# Editing a nanobody against a helix-turn-helix protein

The starting design was a 121-residue nanobody set against an N-terminal helix of its target, an HTH cro/C1-type domain-containing protein from Bacillota. All structures and outcomes here were computed, and none has been tested experimentally.

Target sequence: MPNAYIELIDSLILQRQALKISQRELASAAGISWTEVALMEQKKHMVQLRALLRIAAALNCKLVAVSVE

Starting nanobody: QVQLQESGGGLVQPGGSLRLSCAASGRTLSSYMASWFRQAPGKEREFVAVAGRTEGFTFYADSVQGRFTVSRDDAKNTVYLQMNSLKPEDTAVYYCAILETSDSSPPKVYWGQGTQVTVSS

The two are predicted to dock like this:
């Protein structure tokens, strides 16, 4: 599992915790199953991009690509 | 258990600088993603900056990009937030946090007690 993916997921966990919302509340806001949120945070496998975008949006986050120089 | 202690807050004039420190005990910070959040009165806690475990993994809120720099000193078990070009809108209590994760237990965030930063003339 790429380090960049692990760091991305950890930053989303931090955001969820900072907002004081549960995994179930996040799942509801993102329109995905609670199981999908729980599995994402366990990092046992990489989640689909669609789910990741929904989760980020529910956390008031955006995903962007930036060039590296 | 890990304990986080922020320091370095205070009163500063607009355009000034402060450096916040977050010293950890009980755990080695180098193993964790560390971050800074802030909370102004009547507002929700908001993200400021994150320093990941991977060197160079740093990100900032748009409102502080270019003015704040997060760094860590693993030898001192401390994470820093250098705040330059401070604005009144930066007035808040600043909290450091670390995230503990494993594949066998729920994630846990440890928060410090906070340090007050006030930007006022």
């Amino acid at each position: 599992m790429p380090n960049a993916y692990i760091e991305l997921i950890d930053s989303l966990i931090l955001q969820r915790q900072a907002l004081k919302i549960s995994q179930r509340e996040l799942a509801s806001a993102a329109g995905i199953s609670w199981t999908e949120v729980a599995l994402m945070e366990q990092k046992k496998h990489m989640v689909q991009l669609r789910a990741l975008l929904r989760i980020a949006a529910a956390l008031n986050c955006k995903l962007v690509a930036v060039s590296v120089e | 258990q890990v304990q986080l202690q922020e320091s370095g807050g205070g009163l500063v004039q607009p355009g000034g600088s402060l450096r916040l420190s977050c010293a950890a005990s009980g755990r080695t910070l180098s193993s964790y993603m560390a971050s800074w959040f802030r909370q102004a009165p009547g507002k929700e806690r908001e993200f400021v900056a994150v320093a990941g475990r991977t060197e160079g993994f740093t990100f900032y809120a748009d409102s502080v990009q270019g003015r704040f720099t997060v760094s860590r000193d693993d030898a001192k078990n401390t994470v820093y937030l250098q705040m330059n070009s401070l604005k009144p809108e930066d007035t808040a209590v600043y909290y450091c946090a670390i995230l503990e994760t494993s594949d066998s237990s729920p994630p846990k965030v440890y928060w410090g007690q906070g340090t007050q930063v006030t930007v006022s003339s």

Numbering runs sequentially along each chain and follows no antibody scheme. At the acidic end of the site, binder Arg53 formed salt bridges with target Glu7 and Asp10, while its CDR2 neighbours Thr54 and Phe57 also engaged Glu7. In the middle, binder Met33 and Leu99 met over target Asp10 and Leu14. Farther along, CDR3 residues Pro107 and Val109 reached target Gln17, and framework residues Phe37 and Trp111 covered target Ala18.

## Round 1: R53H + A97G

With R53H + A97G, the nanobody was predicted to bind much more tightly. His53 gave up both salt bridges but kept the backbone hydrogen bond to target Glu7, rested against that residue and hydrogen-bonded to Asp10. Binder position 97 only grazed target Leu14, before and after.

Elsewhere, binder Phe37 gained contact with target Gln15, binder Arg45 reached target Ala18 while nearing the like-charged Lys20, and binder Val109 lost Leu14. A compact histidine may suit the acidic patch better than a flexible arginine, but the glycine could also have helped the nanobody settle. This became the working design.

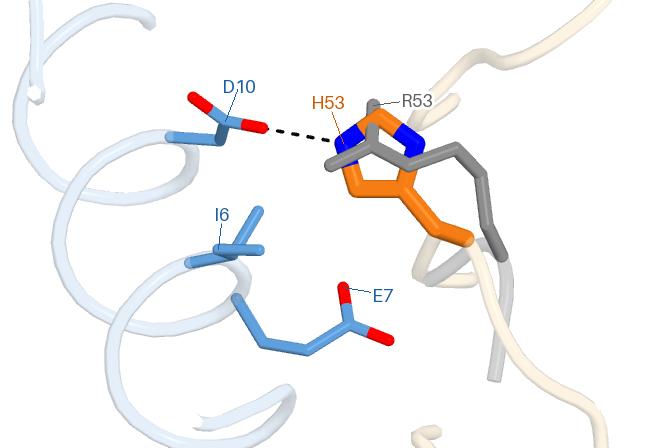
R53H beside target Ile6, Glu7 and Asp10, with the old side chain gray, the new one orange and target residues blue. These views use one predicted model apiece and draw its polar contacts as dashes; the text counts only contacts that most of the models share.

## Round 2: T28P + P107A + V109L

The modelled interface improved with T28P + P107A + V109L. Where Val109 had touched only target Gln17, the longer Leu109 lay against Leu14, Gln17 and Ala18 and made a backbone hydrogen bond to Gln17. Binder Ala107 kept the contact with target Ile13 and also made a backbone hydrogen bond to Gln17. Position 28 in CDR1 had no lasting target contact in either form.

Binder Ser35 and Phe37 picked up Leu14, while the Phe37 and Arg45 contacts gained in round 1 disappeared. Better coverage of the helix's hydrophobic face is a plausible explanation, although no edit was isolated. All three were carried forward.

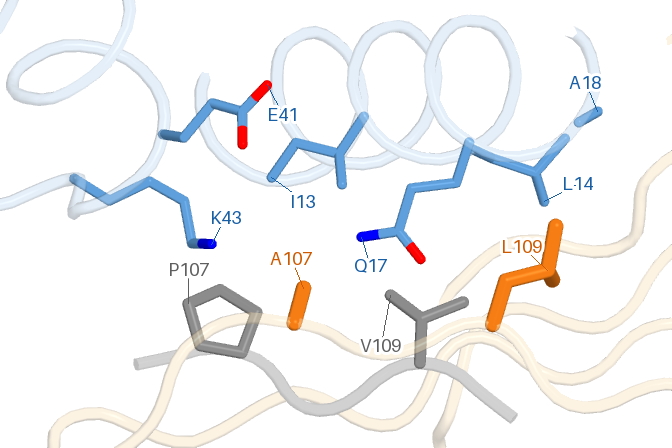
V109L and P107A with target Ile13, Leu14, Gln17 and Ala18 among the residues drawn.

## Round 3: T58I

T58I was predicted to strengthen binding. Neither threonine nor isoleucine at this CDR2 position made a steady target contact, but the adjacent binder Phe57 gained one with target Ser11. The effect may therefore have been indirect, through the positioning of that ring. Ile58 joined the working design.

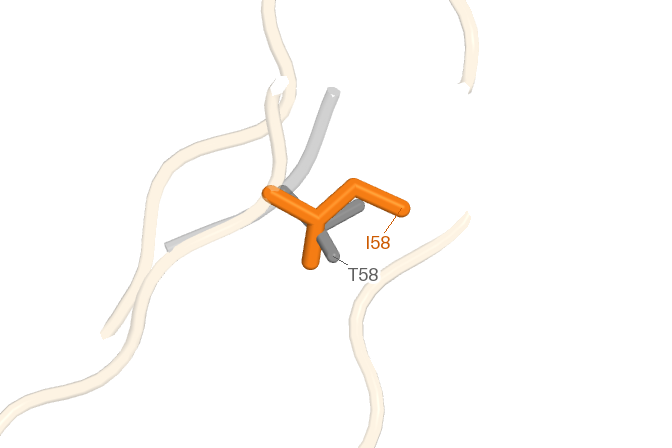
T58I, with no target residue near enough to be drawn.

## Round 4: T101S + D103F

T101S + D103F ranked worse than the working design. Binder Thr101 had only brushed target Asp10, and serine brushed Asp10 and Lys43. Binder Asp103 had been marginally in touch with target Lys44, whereas phenylalanine found no steady partner.

Removing a negative charge near lysines, and giving an aromatic ring nothing to cover, may both have been costly. Binder Leu109 gained contact with target Leu14, a contact that came and went between models. Neither edit was kept.

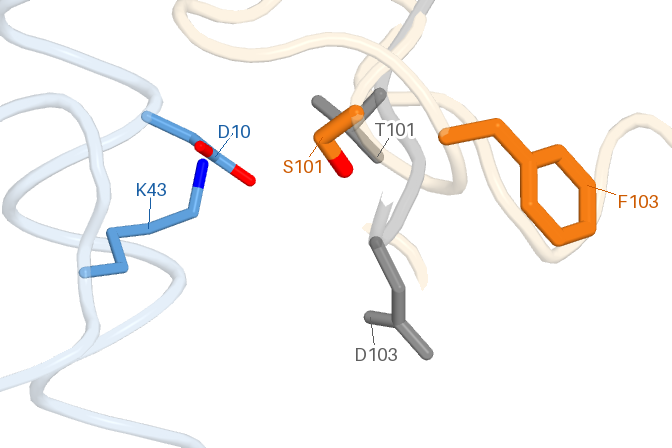
T101S and D103F with target Asp10 and Lys43.

## Round 5: K108Y

K108Y was predicted to weaken binding greatly. Lysine and tyrosine at this CDR3 position both just skimmed target Gln17, and the only gain was again binder Leu109 against target Leu14. The contacts did not explain the loss, and Lys108 stayed.

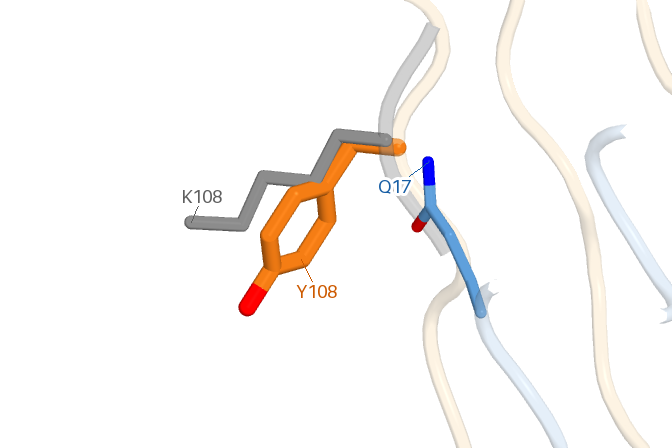
K108Y near target Gln17.

## Round 6: S35N + T101V + L109F

The modelled interface deteriorated sharply with S35N + T101V + L109F. The variant could not be placed reliably, so its contacts were unknown. In the working design, binder Ser35 touched target Leu14, Thr101 lay at the edge of target Asp10, and Leu109 fitted against target Gln17 and Ala18. Larger side chains at 35 and 109 may have crowded the helix. The edits were dropped.

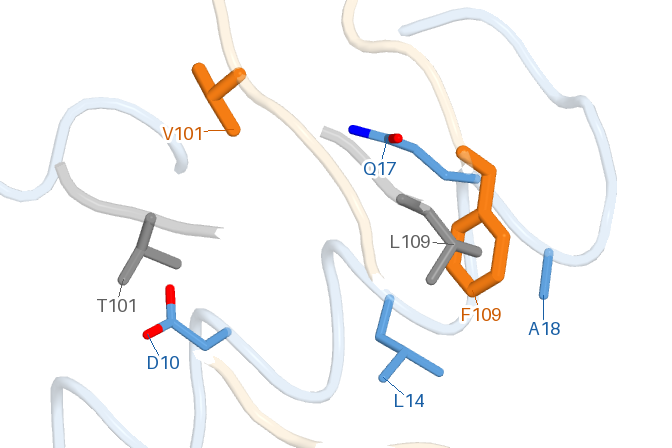
L109F and T101V laid onto the earlier design's pose, with target Asp10, Leu14, Gln17 and Ala18.

## Round 7: M33F + A107S + L109D

M33F + A107S + L109D was predicted to destabilize the complex severely, and no trustworthy pose emerged. Binder Met33 had stretched across target Glu7, Asp10, Ser11 and Leu14, a surface that a rigid ring might follow poorly. The other edits put polar groups where binder Ala107 had met target Ile13 and binder Leu109 had met Gln17 and Ala18. Burying an unpartnered aspartate is generally expensive, though any of the three could have been responsible. None was retained.

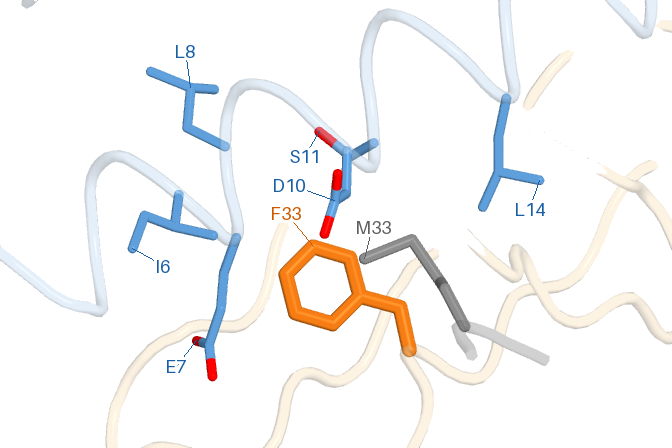
M33F among target Ile6, Glu7, Leu8, Asp10, Ser11 and Leu14.

## Round 8: A107E + K108S + L109K

A107E + K108S + L109K ranked far worse and was discarded. Its binding mode was uncertain. Binder Ala107 and Leu109 had offered nonpolar surfaces to target Ile13 and Ala18, and both had made backbone hydrogen bonds to Gln17. Charged replacements probably suited that patch poorly. The variant also lost binder Lys108, whose replacement alone had been costly in round 5.

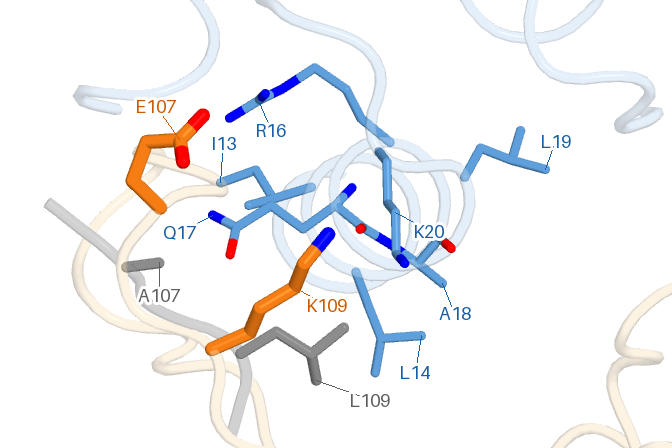
L109K and A107E overlaid on the earlier pose, near target residues including Ile13, Gln17, Ala18 and Lys20.

## Round 9: S35L + L99F + T101P

After S35L + L99F + T101P, the nanobody was predicted to bind much more weakly, with no dependable placement. Binder Leu99 had sat centrally on target Asp10, Ile13 and Leu14, with binder Ser35 also against Leu14. Enlarging both may have overfilled that space, while proline at the peripheral position 101 could have distorted CDR3. The working design stood.

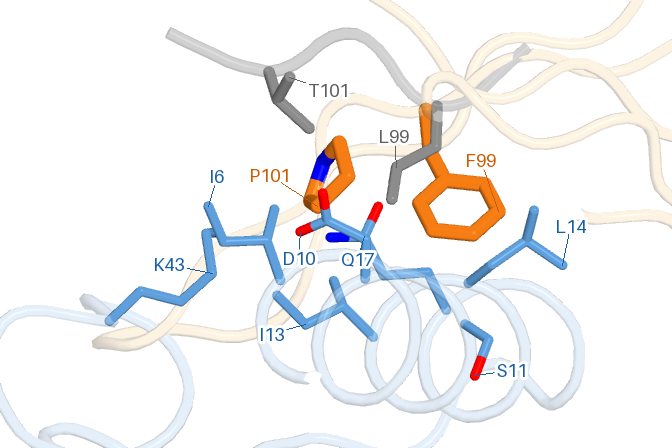
L99F and T101P superimposed on the earlier pose, with target residues including Asp10, Ile13 and Leu14.

## Round 10: T54I + L99I + T101P

T54I + L99I + T101P was predicted to weaken binding greatly and was not adopted. No reliable contacts could be read from it. Binder Thr54 had hydrogen-bonded to target Glu7, and isoleucine has no hydroxyl to offer a carboxylate. Ile99 kept leucine's size but branched closer to the backbone, possibly spoiling the fit over target Ile13 and Leu14. Pro101, shared with round 9, was another possible cause.

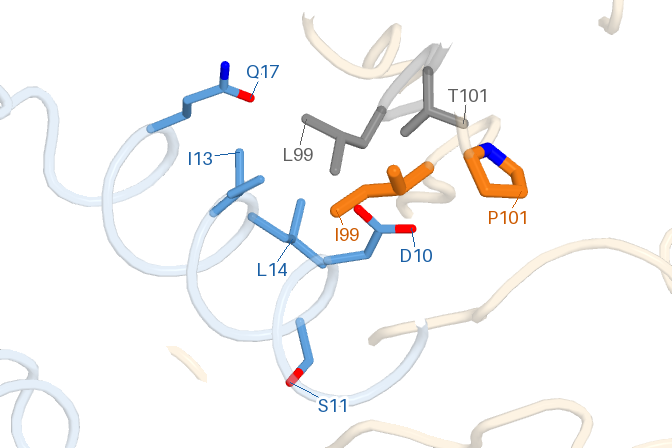
L99I and T101P with target Asp10, Ser11, Ile13, Leu14 and Gln17.

## Round 11: F57K + L99Y + L109E

A large predicted destabilization followed F57K + L99Y + L109E, and the pose was left unresolved. The edits altered hydrophobic contacts all along the helix: binder Phe57 on target Glu7 and Ser11, Leu99 at the centre, and Leu109 on target Gln17 and Ala18. Lysine could in principle pair with Glu7, but lost packing may have outweighed any such benefit. The working design was unchanged.

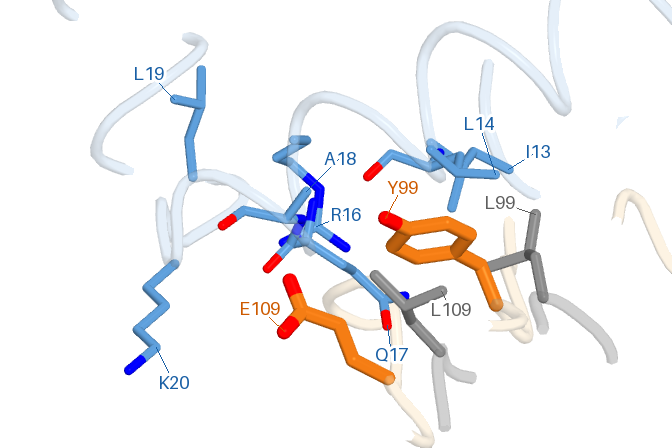
L99Y and L109E placed on the earlier pose, beside target residues including Ile13, Leu14, Gln17 and Ala18.

## Round 12: H53R + T54S + T101I

H53R + T54S + T101I ranked worse. Binder Arg53 recovered a salt bridge to target Asp10 but lost histidine's packing against Glu7. Ser54 kept the hydrogen bonds to Glu7 and added packing there, and Ile101 settled onto Asp10. Binder Phe57 and Leu109 also gained target Leu8 and Leu14, respectively.

Added contacts thus did not guarantee a better prediction. The result agreed with round 1 in suggesting histidine over arginine, though neither round isolated that exchange. The edits were set aside.

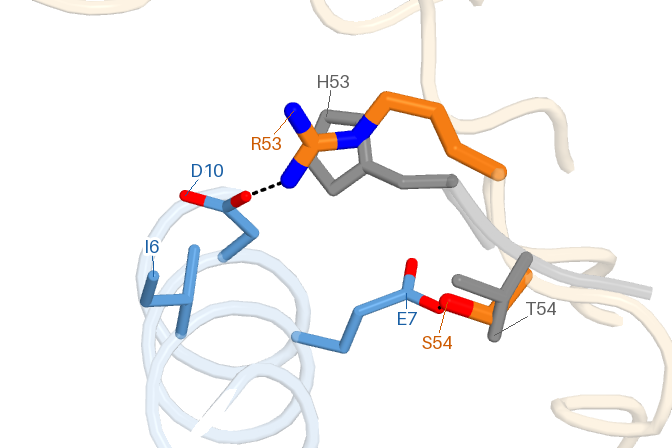
H53R and T54S beside target Ile6, Glu7 and Asp10.

## Round 13: G52R + A107L

With G52R + A107L, predicted binding was much weaker, and no convincing pose was found. Binder Gly52 had lain just within reach of target Glu7, and Ala107 against target Ile13. Although arginine complements glutamate in charge, there may have been too little room at either position for a large side chain. Both small residues stayed.

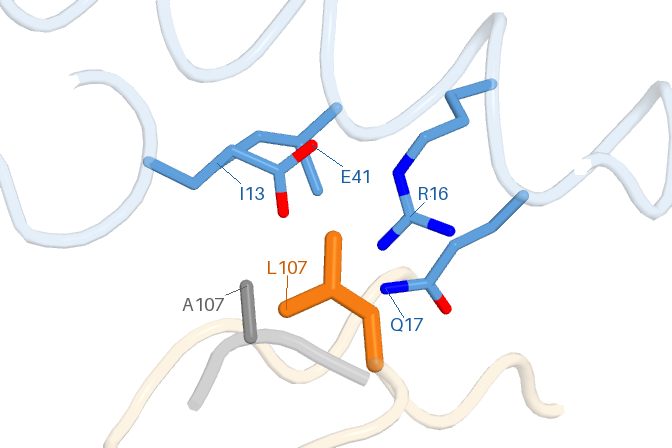
A107L laid onto the earlier pose, with target Ile13, Arg16, Gln17 and Glu41.

## Round 14: S35V + H53Y

S35V + H53Y made the modelled interface deteriorate sharply. Locally little changed: binder Val35 still touched target Leu14, and Tyr53 preserved histidine's contacts while adding packing against target Asp10.

The losses lay elsewhere. Binder Phe37 came off Leu14, binder Leu99 came off Ile13, and binder Arg45 approached the like-charged target Lys20. The bulkier residues may have shifted the helix, at a cost that new packing by binder Thr54 and Leu109 did not repay. Neither edit was kept.

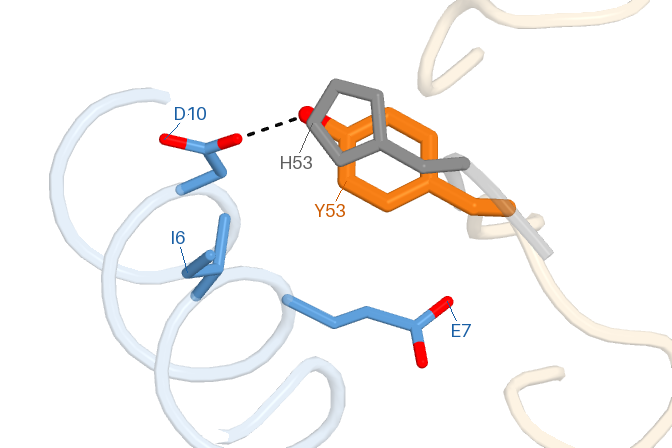
H53Y next to target Ile6, Glu7 and Asp10.

## Round 15: M33Y

M33Y alone ranked far worse and left no credible pose. This isolated the CDR1 methionine that had spanned target Glu7, Asp10, Ser11 and Leu14. Together with the phenylalanine variant in round 7, it suggested that this spot accommodates a slim, flexible chain better than an aromatic ring. Met33 remained.

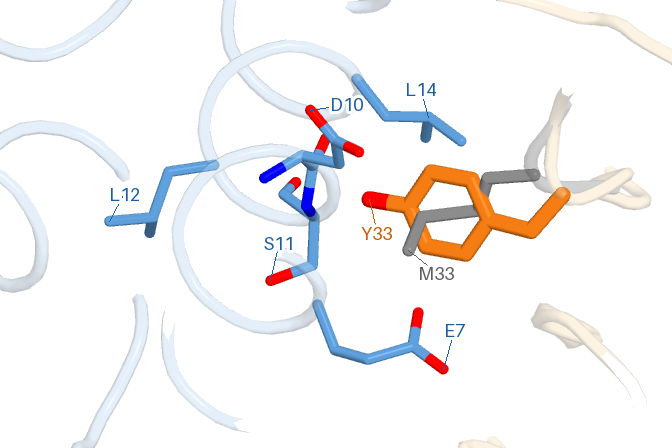
M33Y overlaid on the earlier pose, with target Glu7, Asp10, Ser11, Leu12 and Leu14.

## Round 16: L99Y + A107F

L99Y + A107F was predicted to destabilize the complex greatly and was rejected. Its placement was too uncertain to interpret. Binder Leu99 and Ala107 had both touched target Ile13, so two rings may have competed for limited space. Every variant that replaced Leu99 fared much worse, but each also carried other edits.

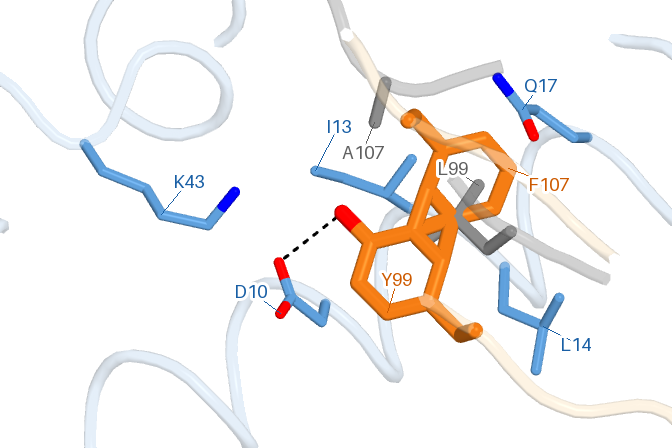
L99Y and A107F with target Asp10, Ile13, Leu14, Gln17 and Lys43.

## Round 17: K108L

The K108L variant was predicted to bind much more weakly and was not kept. Like lysine and tyrosine, leucine only skimmed target Gln17, and binder Leu109 again gained target Leu14. The contacts offered no explanation, though lysine might support the CDR3 conformation or the overall charge balance.

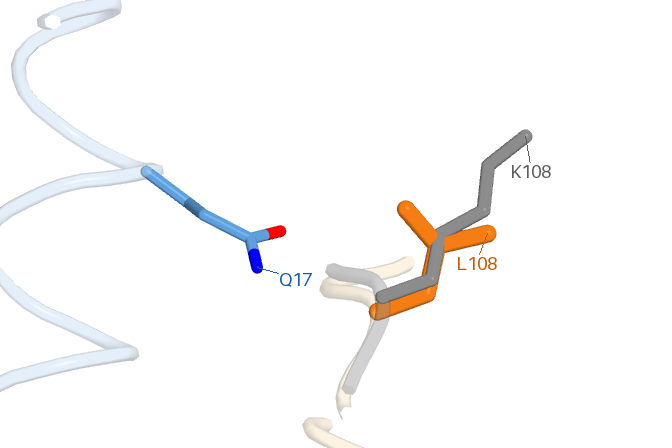
K108L near target Gln17.

## The final design and what this target favors

The best design was the one from round 3, carrying T28P + R53H + T58I + A97G + P107A + V109L. It ranked far better than the start, and its interface was predicted with confidence.

Final sequence: QVQLQESGGGLVQPGGSLRLSCAASGRPLSSYMASWFRQAPGKEREFVAVAGHTEGFIFYADSVQGRFTVSRDDAKNTVYLQMNSLKPEDTAVYYCGILETSDSSPAKLYWGQGTQVTVSS

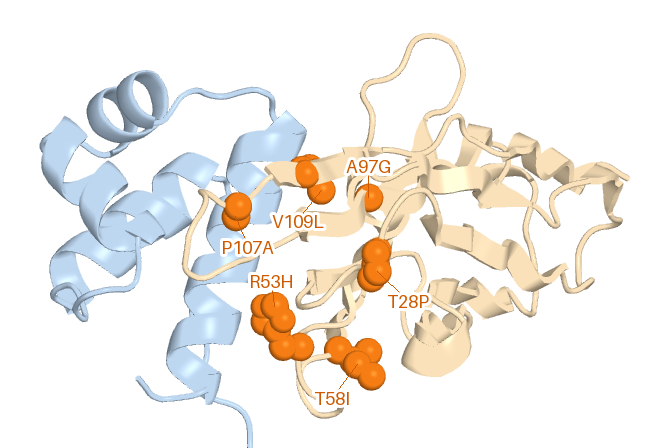
The whole final complex, with the target pale blue, the binder pale orange and side chains that differ from the start as orange spheres.

The predictions favor a binder that follows the changing chemistry of one target helix. At target Glu7 and Asp10, they favor compact hydrogen-bonding residues, binder His53 and Thr54, with Phe57 alongside. Around target Ile13 and Leu14, they favor nonaromatic hydrophobic chains at binder Met33 and Leu99, flanked by small residues at 35 and 107. At target Gln17 and Ala18, they favor backbone hydrogen bonds from binder Ala107 and Leu109, and nonpolar cover from Leu109, Phe37 and Trp111.

Single edits gave the clearest evidence, supporting binder Met33, Ile58 and Lys108, although the last two hardly met the target. Combined edits argued, less specifically, against aromatic rings at binder position 99, extra bulk at 35, 52 or 107, charges at 107 or 109, and proline at 101.